Minibinder mutations against acyloxyacyl hydrolase: questions and answers

The target is acyloxyacyl hydrolase from an unclassified Pseudoalteromonas.

Target sequence: MKKIFYSFTLITSIFSPHILAEESSSFSVGVTGWAVFDNFDHFAIHLDYEYEAIESLWGIQPRAIMILAEQNQQYIGIGAAKTYTINKNWDWGIATHMGYARNIDVLGYDLEFYSFIFAKYKISEVHRLRGELGHISNAGFGKTNPGSESIVLSYSYHF
Starting minibinder sequence: SEIDFEILRVFLQKFVAFIFHDMARSILTKLIRRLGDAADKAGGDVRDELNDLIDDLKDIRADVDDAYGALVDALDDRLDELERERRQ

Predicted complex (target, then binder):
Amino acid sequence: MKKIFYSFTLITSIFSPHILAEESSSFSVGVTGWAVFDNFDHFAIHLDYEYEAIESLWGIQPRAIMILAEQNQQYIGIGAAKTYTINKNWDWGIATHMGYARNIDVLGYDLEFYSFIFAKYKISEVHRLRGELGHISNAGFGKTNPGSESIVLSYSYHF
Amino acid sequence: SEIDFEILRVFLQKFVAFIFHDMARSILTKLIRRLGDAADKAGGDVRDELNDLIDDLKDIRADVDDAYGALVDALDDRLDELERERRQ
Repeated sequence: MKKIFYSFTLITSIFSPHILAEESSSFSVGVTGWAVFDNFDHFAIHLDYEYEAIESLWGIQPRAIMILAEQNQQYIGIGAAKTYTINKNWDWGIATHMGYARNIDVLGYDLEFYSFIFAKYKISEVHRLRGELGHISNAGFGKTNPGSESIVLSYSYHF
Repeated sequence: SEIDFEILRVFLQKFVAFIFHDMARSILTKLIRRLGDAADKAGGDVRDELNDLIDDLKDIRADVDDAYGALVDALDDRLDELERERRQ
């Protein structure tokens, strides 16, 4: 219980001005399988742009994402990320997006929120690998909310 | 105003908590279902071990729900305080 409560408290701390993460802008390309906890029947490519951390916005990084899946299924969204340093080689963090899903009937609604938890390995300051566990949800705006989960491996180029 | 900005921040915190609670609950529920399917196909000690794991995941899911509820209650209390300040 206490560990889970602290995890939720930590997630909401992304709106805290305490320790500011310094994170450069990046462009990332990822490969993924969607519906990994159901049928694992959709392969996709993720493209994302992540702007540098903005001190006046609690160290949050604005970001944009595009997901291109089989059968012309698409998602495009804008959102935010927050990165926390573990050590010199590893970071972790979270991201969330609001966006539009196209040709994805199983999700039940066009407005979808795509969110993920990530770990990032610094090959160098420029080249990084990111592993993501993601979830897409209409947040109850649709008549149904089946959702879907993804596991993503991304390469990030930082500039 | 500063008070309106703080109220917005609490609403954003509630939304992020809601989204990640939805994620955690969805993953746990789907894992429980898939392990249940595997346990139905298994027998003997393997079935027993899978059922024990399922019970543990159900306990974790309940704890996740409880922790989320506690956080929402705390954020709602904070929102009530801010709303009182705004009216003064």

Every structure and every effect described here is computed; none has been checked at the bench.

1. Do Phe20Trp, Asp22Leu and Lys30Asn, made together in the binder's first helix, favour binding or disfavour it? They are predicted to disfavour it strongly, so the starting design stays as the incumbent. There, Phe20 nestles among the target's Ile11, Ile94, Ser115, Phe116 and Ile117, Asp22 hydrogen-bonds to His135 and Ser137, and Lys30 forms salt bridges with Asp38 and Glu149. The triple mutant has no reliably modelled placement on the target, so its new contacts can't be read. Leucine cannot replace aspartate's hydrogen bonds and asparagine has no charge, which may contribute, but the trial does not separate the three mutations.

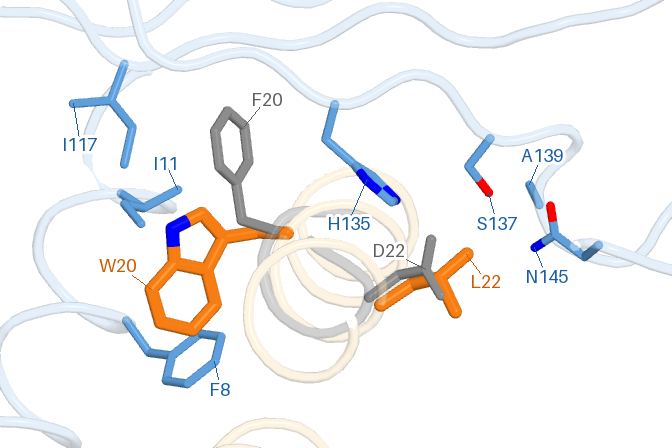
Phe20Trp and Asp22Leu, with the variant laid onto the earlier design's pose; the old side chains are gray, the new ones orange, and target residues including Ile11, Ile117, His135 and Ser137 blue. Only one of the repeated predictions is pictured each time, with dashes for its possible hydrogen bonds; the text counts only contacts that most of the models share.

2. How does combining Ile19Tyr and Arg33Tyr in the first helix with Tyr68Trp in the second change affinity for the target? It probably lowers it, and by a large margin; the incumbent stays. Tyr19 actually gains contacts: where Ile19 touches only the target's Phe113, the tyrosine also reaches Ser115, His135 and Ser137 and hydrogen-bonds to the backbone of Phe113, Ser115 and His135. Trp68 keeps Tyr68's contact with Phe8. Arg33, however, gives up its salt bridge with Asp38, and Tyr33 finds no lasting partner. That lost charge pair is a plausible part of the cost, though the mutations were not tested apart.

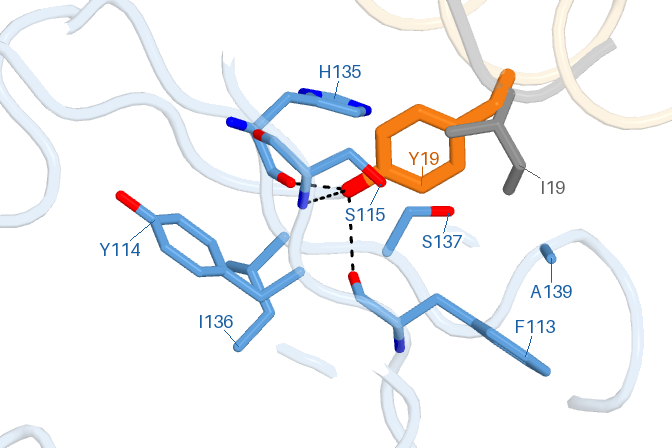
Ile19Tyr, shown with target residues including Phe113, Ser115, His135 and Ser137.

3. Tell me plainly whether Phe5His with Ile19Gln, both in the first helix, helps or harms the binder's binding. It helps, by prediction, and both mutations are carried forward in a new incumbent. Yet the contacts scarcely move. His5 stays against the target's Trp58, as Phe5 did, and Gln19 stays against Phe113, as Ile19 did. Nearby, Asp22 now also touches His135, while Arg34 loses its contact with Phe37. These changes do not explain the gain, nor do they show which mutation matters more.

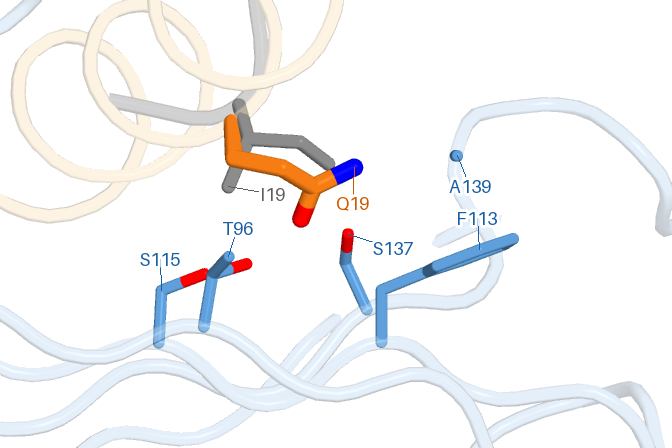
Ile19Gln, shown with the target's Thr96, Phe113, Ser115, Ser137 and Ala139.

4. In terms of predicted binding, is the variant with Leu12Phe and Met23Phe an improvement or a regression over the incumbent? Neither; it is expected to perform about on par, and it is not adopted. Leu12 touches the target's Phe15 and Trp58, whereas Phe12 keeps only Trp58. Phe23 holds the same neighbours as Met23: Leu133, Gly134 and His135. Elsewhere, His5 gains a hydrogen bond to the backbone of Ser56, while Leu31 loses Phe37. Small gains and losses like these may simply offset one another.

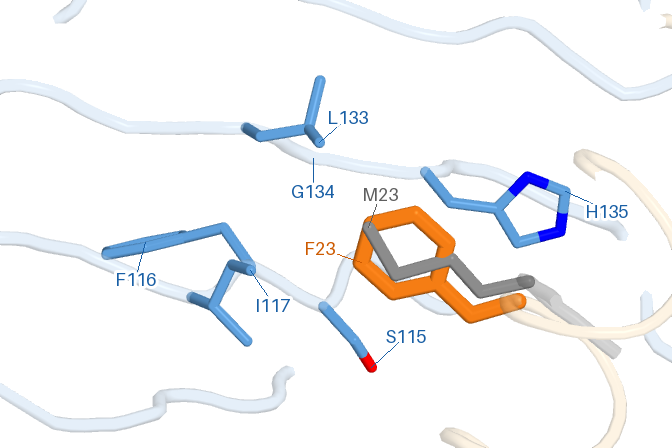
Met23Phe, shown with target residues including Ser115, Ile117, Leu133, Gly134 and His135.

5. Does Phe20Asn favour binding or disfavour it? It is predicted to disfavour it, and the incumbent stays. Phe20 fills a largely greasy patch of the target formed by Ile11, Ile94, Ser115 and Phe116. Asn20 leaves all four and makes only slight contact with Thr12. As this is a single mutation, the loss belongs to position 20. The likely reason is that a small polar side chain is a poor substitute for an aromatic ring in such surroundings.

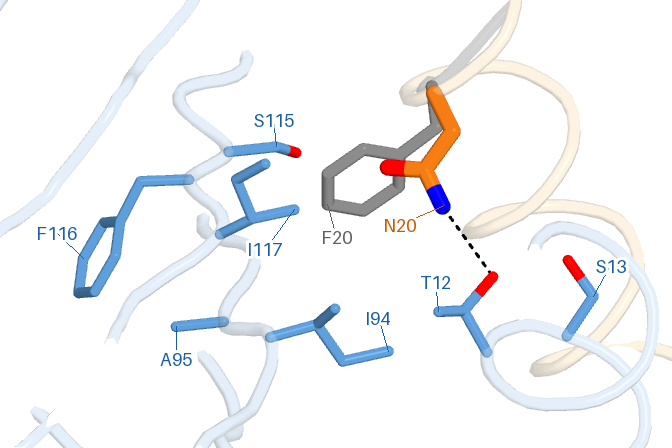
Phe20Asn, shown with target residues including Thr12, Ile94, Ser115 and Phe116.

6. How does Phe20Val change affinity for the target? It probably lowers it, so the incumbent keeps its phenylalanine. Valine is hydrophobic, but it touches only the target's Phe8 and Ile11, giving up Ile94, Ser115 and Phe116. Gln19 also loses its contact with Phe113. Set beside the asparagine trial, this suggests that greasiness alone is not enough here: the side chain probably also needs the size to reach across the patch.

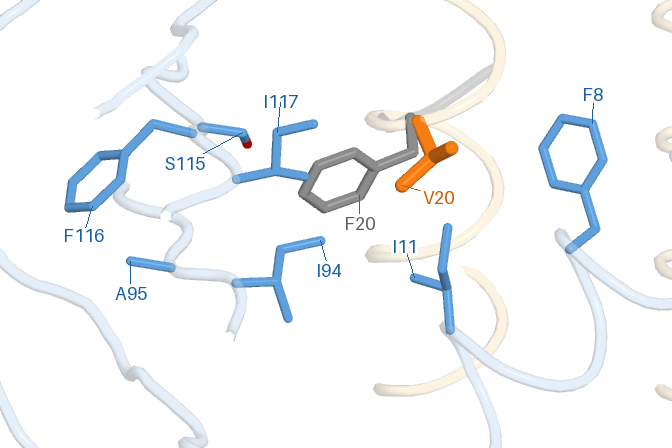
Phe20Val, shown with target residues including Phe8, Ile11, Ile94, Ser115 and Phe116.

7. Tell me plainly whether Lys30Asn helps or harms the binder's binding. It harms it, by prediction, and is not kept. In the incumbent, Lys30 lies against the target's Phe37, forms salt bridges with Asp38 and Glu149, and hydrogen-bonds to the backbone of Pro146 and Gly147. Asn30 retains only a hydrogen bond to Glu149. Asparagine is shorter and uncharged, so it probably cannot serve this acidic corner as lysine does.

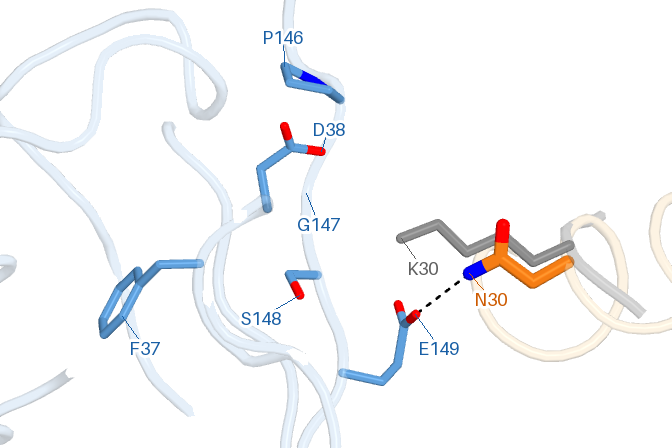
Lys30Asn, shown with target residues including Phe37, Asp38, Pro146, Gly147 and Glu149.

8. In terms of predicted binding, is the Ile27Trp variant an improvement or a regression over the incumbent? It is an improvement, and Trp27 is carried forward. Ile27 touches the target's Phe37 and Glu149. Trp27 keeps both, adds Val36, Leu133 and Ile151, and hydrogen-bonds to the backbone of Gly134. Arg33 and Arg34 also gain hydrogen bonds to the backbone of Phe37, although Lys30 loses its salt bridge with Asp38. The broad aromatic side chain probably covers more of this mostly hydrophobic surface than isoleucine can.

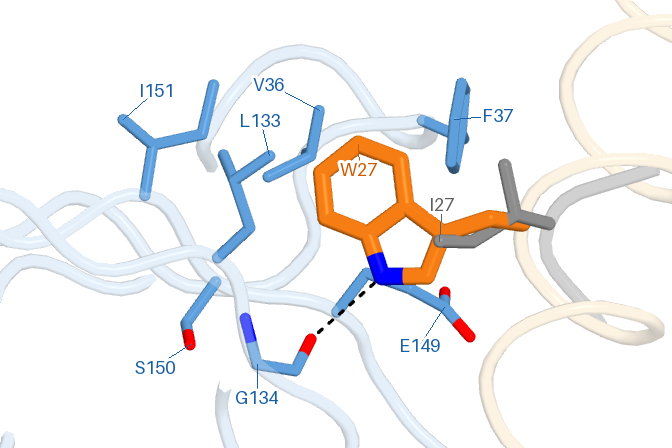
Ile27Trp, shown with target residues including Val36, Phe37, Leu133, Gly134, Glu149 and Ile151.

9. Does Met23Phe, joined by Asp63Glu in the second helix, favour binding or disfavour it? Neither, it seems: the pair is predicted to rank about level, and the incumbent is unchanged. Phe23 keeps Met23's contacts with the target's Leu133, Gly134 and His135 and adds Ser115 and Ile117. Glu63 hydrogen-bonds to the backbone of Met1, where Asp63 has only faint contact with Met1 and Ile4. More contacts, then, do not guarantee a better predicted ranking.

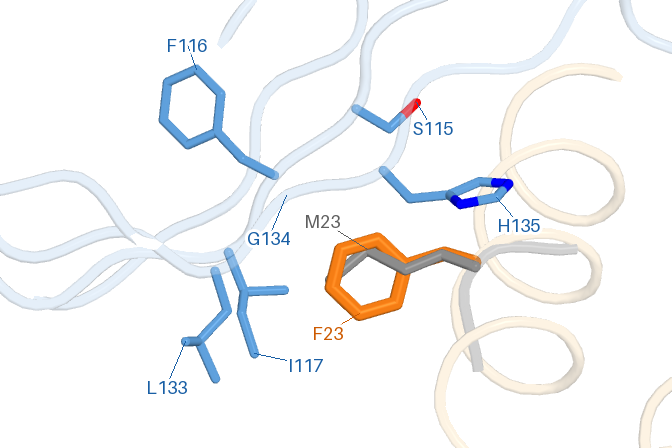
Met23Phe, shown with target residues including Ser115, Ile117, Leu133, Gly134 and His135.

10. How does the combination of Gln19Thr, Met23Leu and Trp27Met change affinity for the target? It probably lowers it greatly, and none of the three is kept. Thr19 holds the target's Phe113 and even gains a hydrogen bond to Thr96. Leu23 touches Ser115 and His135 but loses Leu133 and Gly134. Met27 keeps only Leu133 and Glu149, forfeiting Val36, Phe37, Ile151 and the hydrogen bond to Gly134's backbone. The shrunken footprint at position 27 may weigh heavily, but the trial cannot assign shares.

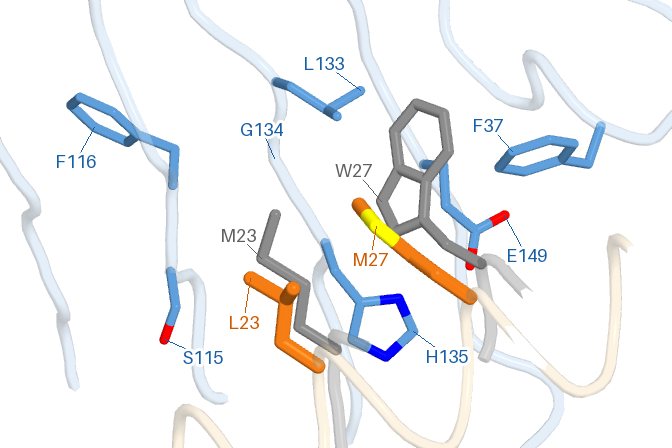
Trp27Met and Met23Leu, shown with target residues including Phe37, Ser115, Leu133, His135 and Glu149.

11. Tell me plainly whether Met23Phe, on its own, helps or harms the binder's binding. Neither, really: the prediction is about level, and the incumbent keeps Met23. Phe23 again holds the target's Leu133, Gly134 and His135 while adding Ser115 and Ile117. Both side chains are large and hydrophobic, which probably explains why this site accepts either.

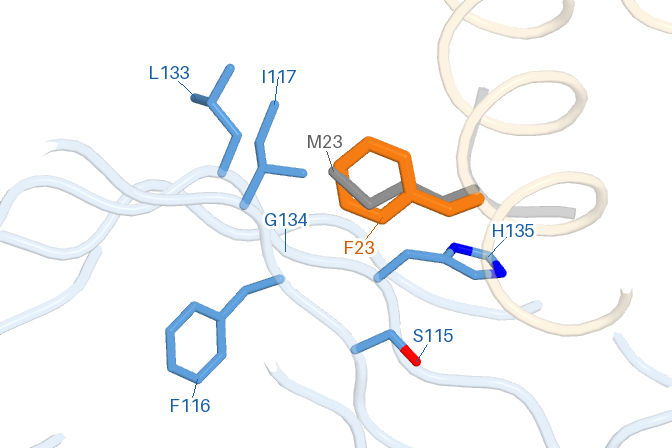
Met23Phe, shown with target residues including Ser115, Ile117, Leu133, Gly134 and His135.

12. In terms of predicted binding, is the Lys30Tyr variant an improvement or a regression over the incumbent? It is a regression, and a large one, so Lys30 stays. Lysine here touches the target's Phe37, forms a salt bridge with Glu149 and hydrogen-bonds to the backbone of Pro146 and Gly147. Tyr30 stays beside Phe37 and hydrogen-bonds to its backbone, but loses the rest. Trp27 also drops Val36. An aromatic ring can suit Phe37, yet it probably cannot make up for the missing positive charge near Glu149.

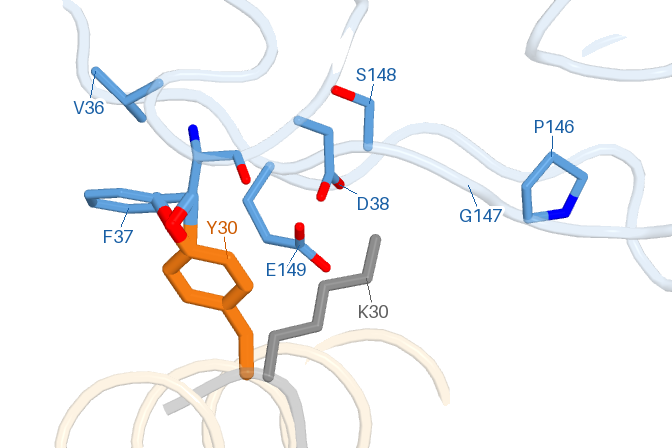
Lys30Tyr, shown with target residues including Phe37, Pro146, Gly147 and Glu149.

13. Does Gln19His favour binding or disfavour it? Neither, it seems; the two are predicted to be about equal, and Gln19 remains in the incumbent. Both side chains rest against the target's Phe113, and no other contact changes. With the neighbourhood undisturbed, the level result is unsurprising.

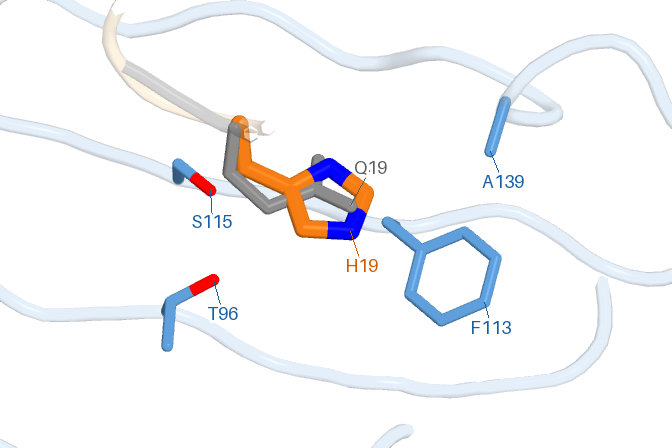
Gln19His, shown with the target's Thr96, Phe113, Ser115 and Ala139.

14. How does making Leu12Phe, Met23Phe and Asp63Glu together change affinity for the target? It probably raises it, and all three enter the new incumbent. Phe12 exchanges Leu12's contacts with the target's Phe15 and Trp58 for one with Ile60. Phe23 adds Ser115 and Ile117 to Met23's neighbours, and Ser26 now touches His135. Glu63 has no lasting contact. Met23Phe was level both alone and with Asp63Glu, which hints that Leu12Phe contributes in this company. It is only a hint, because the contacts do not clearly explain the gain.

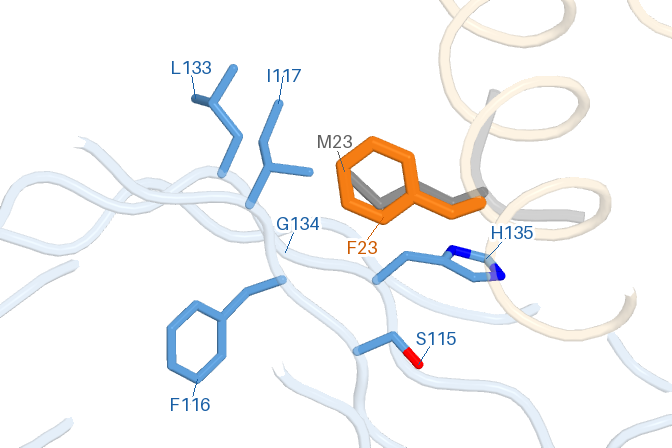
Met23Phe, shown with target residues including Ser115, Ile117, Leu133, Gly134 and His135.

15. Tell me plainly whether Phe23Ser with Trp27Lys helps or harms the binder's binding. It harms it badly, by prediction, and the incumbent stands. Phe23 and Trp27 are neighbours on the target's surface, sharing Leu133 and Gly134; between them they also cover Val36, Phe37, Ser115, Ile117, His135, Glu149 and Ile151. The double mutant has no dependable modelled pose. Replacing two large aromatics with a small polar residue and a charged one probably strips out much of the hydrophobic contact, though neither is tested alone.

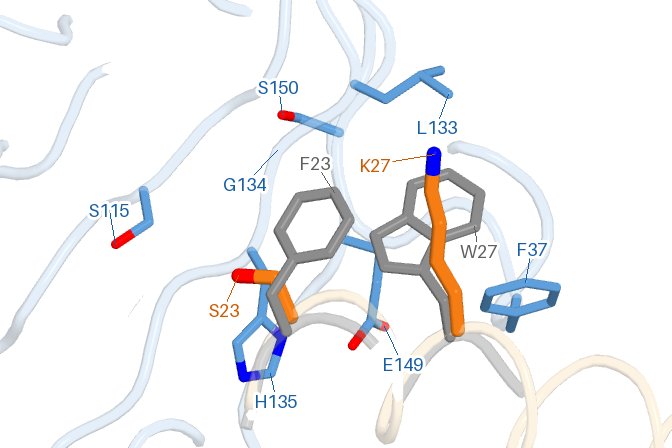
Trp27Lys and Phe23Ser, with the variant laid onto the earlier design's pose, shown with target residues including Phe37, Ser115, Leu133, His135 and Glu149.

16. In terms of predicted binding, is the variant with Gln13Ala and Trp27Val an improvement or a regression over the incumbent? It is a regression, again a large one, and neither mutation is kept. Val27 touches only the target's Phe37, losing Val36, Leu133, Glu149, Ile151 and the hydrogen bond to Gly134's backbone. Ala13 loses Gln13's contact with Phe15. Phe23 also lets go of Ser115 and Ile117. Valine is probably too small to span tryptophan's site, but the alanine may share the blame.

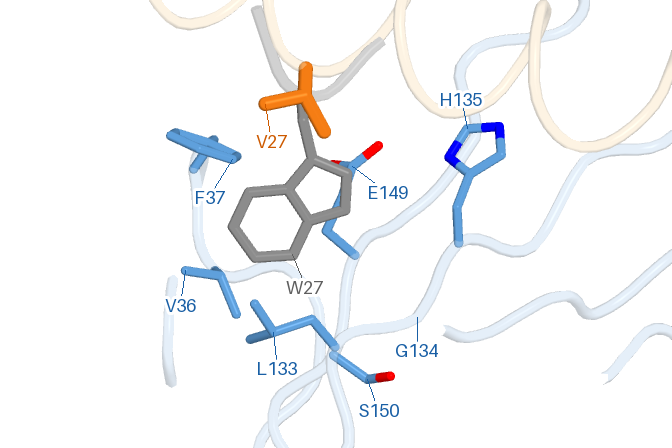
Trp27Val, shown with target residues including Val36, Phe37, Leu133, Gly134 and Glu149.

17. Do Leu8Met and Lys30Asn in the first helix, with Leu71Phe in the second, favour binding or disfavour it? They are predicted to disfavour it, and the incumbent stays. Phe71 trades the target's Ile11 for Phe5, Phe8, Thr9 and Thr12, a wider set. Met8 finds no steady partner. Asn30 keeps Phe37 and a hydrogen bond to Glu149, but loses the salt bridge and the hydrogen bonds to the backbone of Pro146 and Gly147. Losing lysine's charge probably costs something, as the earlier single mutation suggests, but the shares remain unknown.

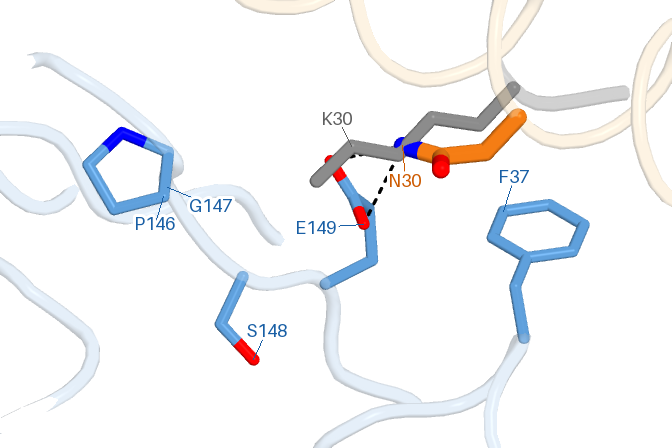
Lys30Asn, shown with the target's Phe37, Pro146, Gly147, Ser148 and Glu149.

18. How does combining Gln13Ala, Gln19Leu and Trp27Val change affinity for the target? It probably lowers it greatly, so the incumbent is not replaced. Ala13 still touches the target's Phe15, and Leu19 still touches Phe113. Val27, though, is left with Phe37 alone, and Phe23 loses Ile117. Lys30 regains a salt bridge with Asp38, evidently without rescuing the design. The clearest loss of contact is at position 27, which may be the main cost.

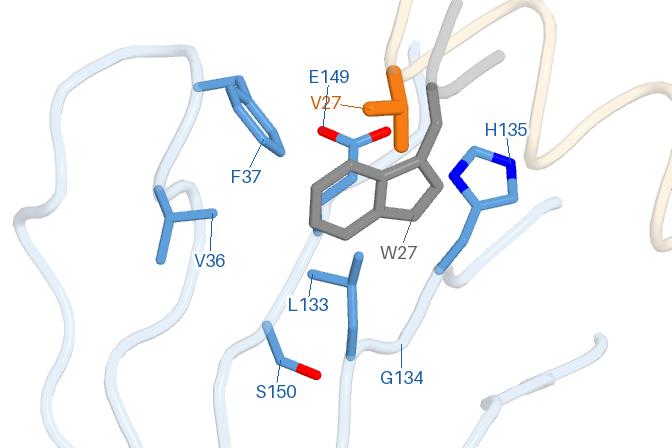
Trp27Val, shown with target residues including Val36, Phe37, Leu133, Gly134 and Glu149.

The overall best is therefore the design from trial 14, predicted to be far better than the start. It carries Phe5His, Leu12Phe, Ile19Gln, Met23Phe, Ile27Trp and Asp63Glu.

Final minibinder sequence: SEIDHEILRVFFQKFVAFQFHDFARSWLTKLIRRLGDAADKAGGDVRDELNDLIDDLKDIRAEVDDAYGALVDALDDRLDELERERRQ

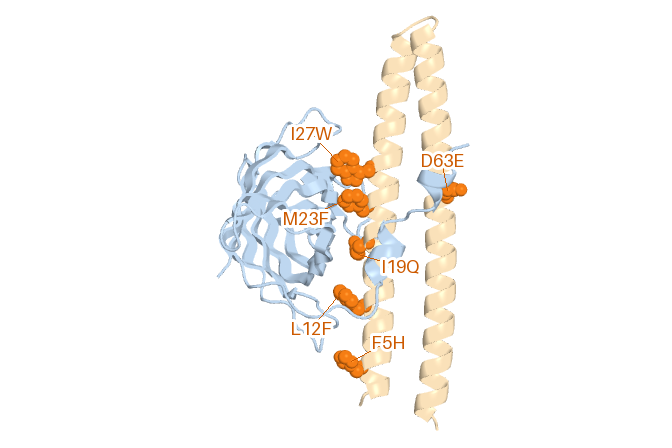
The whole final complex, with the target in pale blue, the binder in pale orange, and the side chains that differ from the start as orange spheres.

What does this target want from a binder? The predictions favour a first helix that carries most of the interface. Position 20 wants phenylalanine, set among the target's Ile94, Phe116 and Ile117; asparagine and valine both fall short. Position 27 wants tryptophan, which outranks isoleucine; methionine, valine and lysine appear only in combinations that fare far worse. Position 23 accepts methionine or phenylalanine, while leucine and serine are seen only in poor combinations. Position 30 wants lysine, to meet Glu149 and the nearby backbone; avoid asparagine and tyrosine. It seems prudent to keep Asp22, which pairs with His135 and Ser137, and Arg33, which pairs with Asp38, although each was changed only alongside other mutations. Position 19 is more forgiving, with glutamine and histidine level against Phe113. The benefits of His5, Phe12 and Glu63 remain tied to the combinations that introduced them. Above all, avoid small or polar side chains where the helix meets the greasy surface, and don't trade away lysine's charge beside the acidic residues.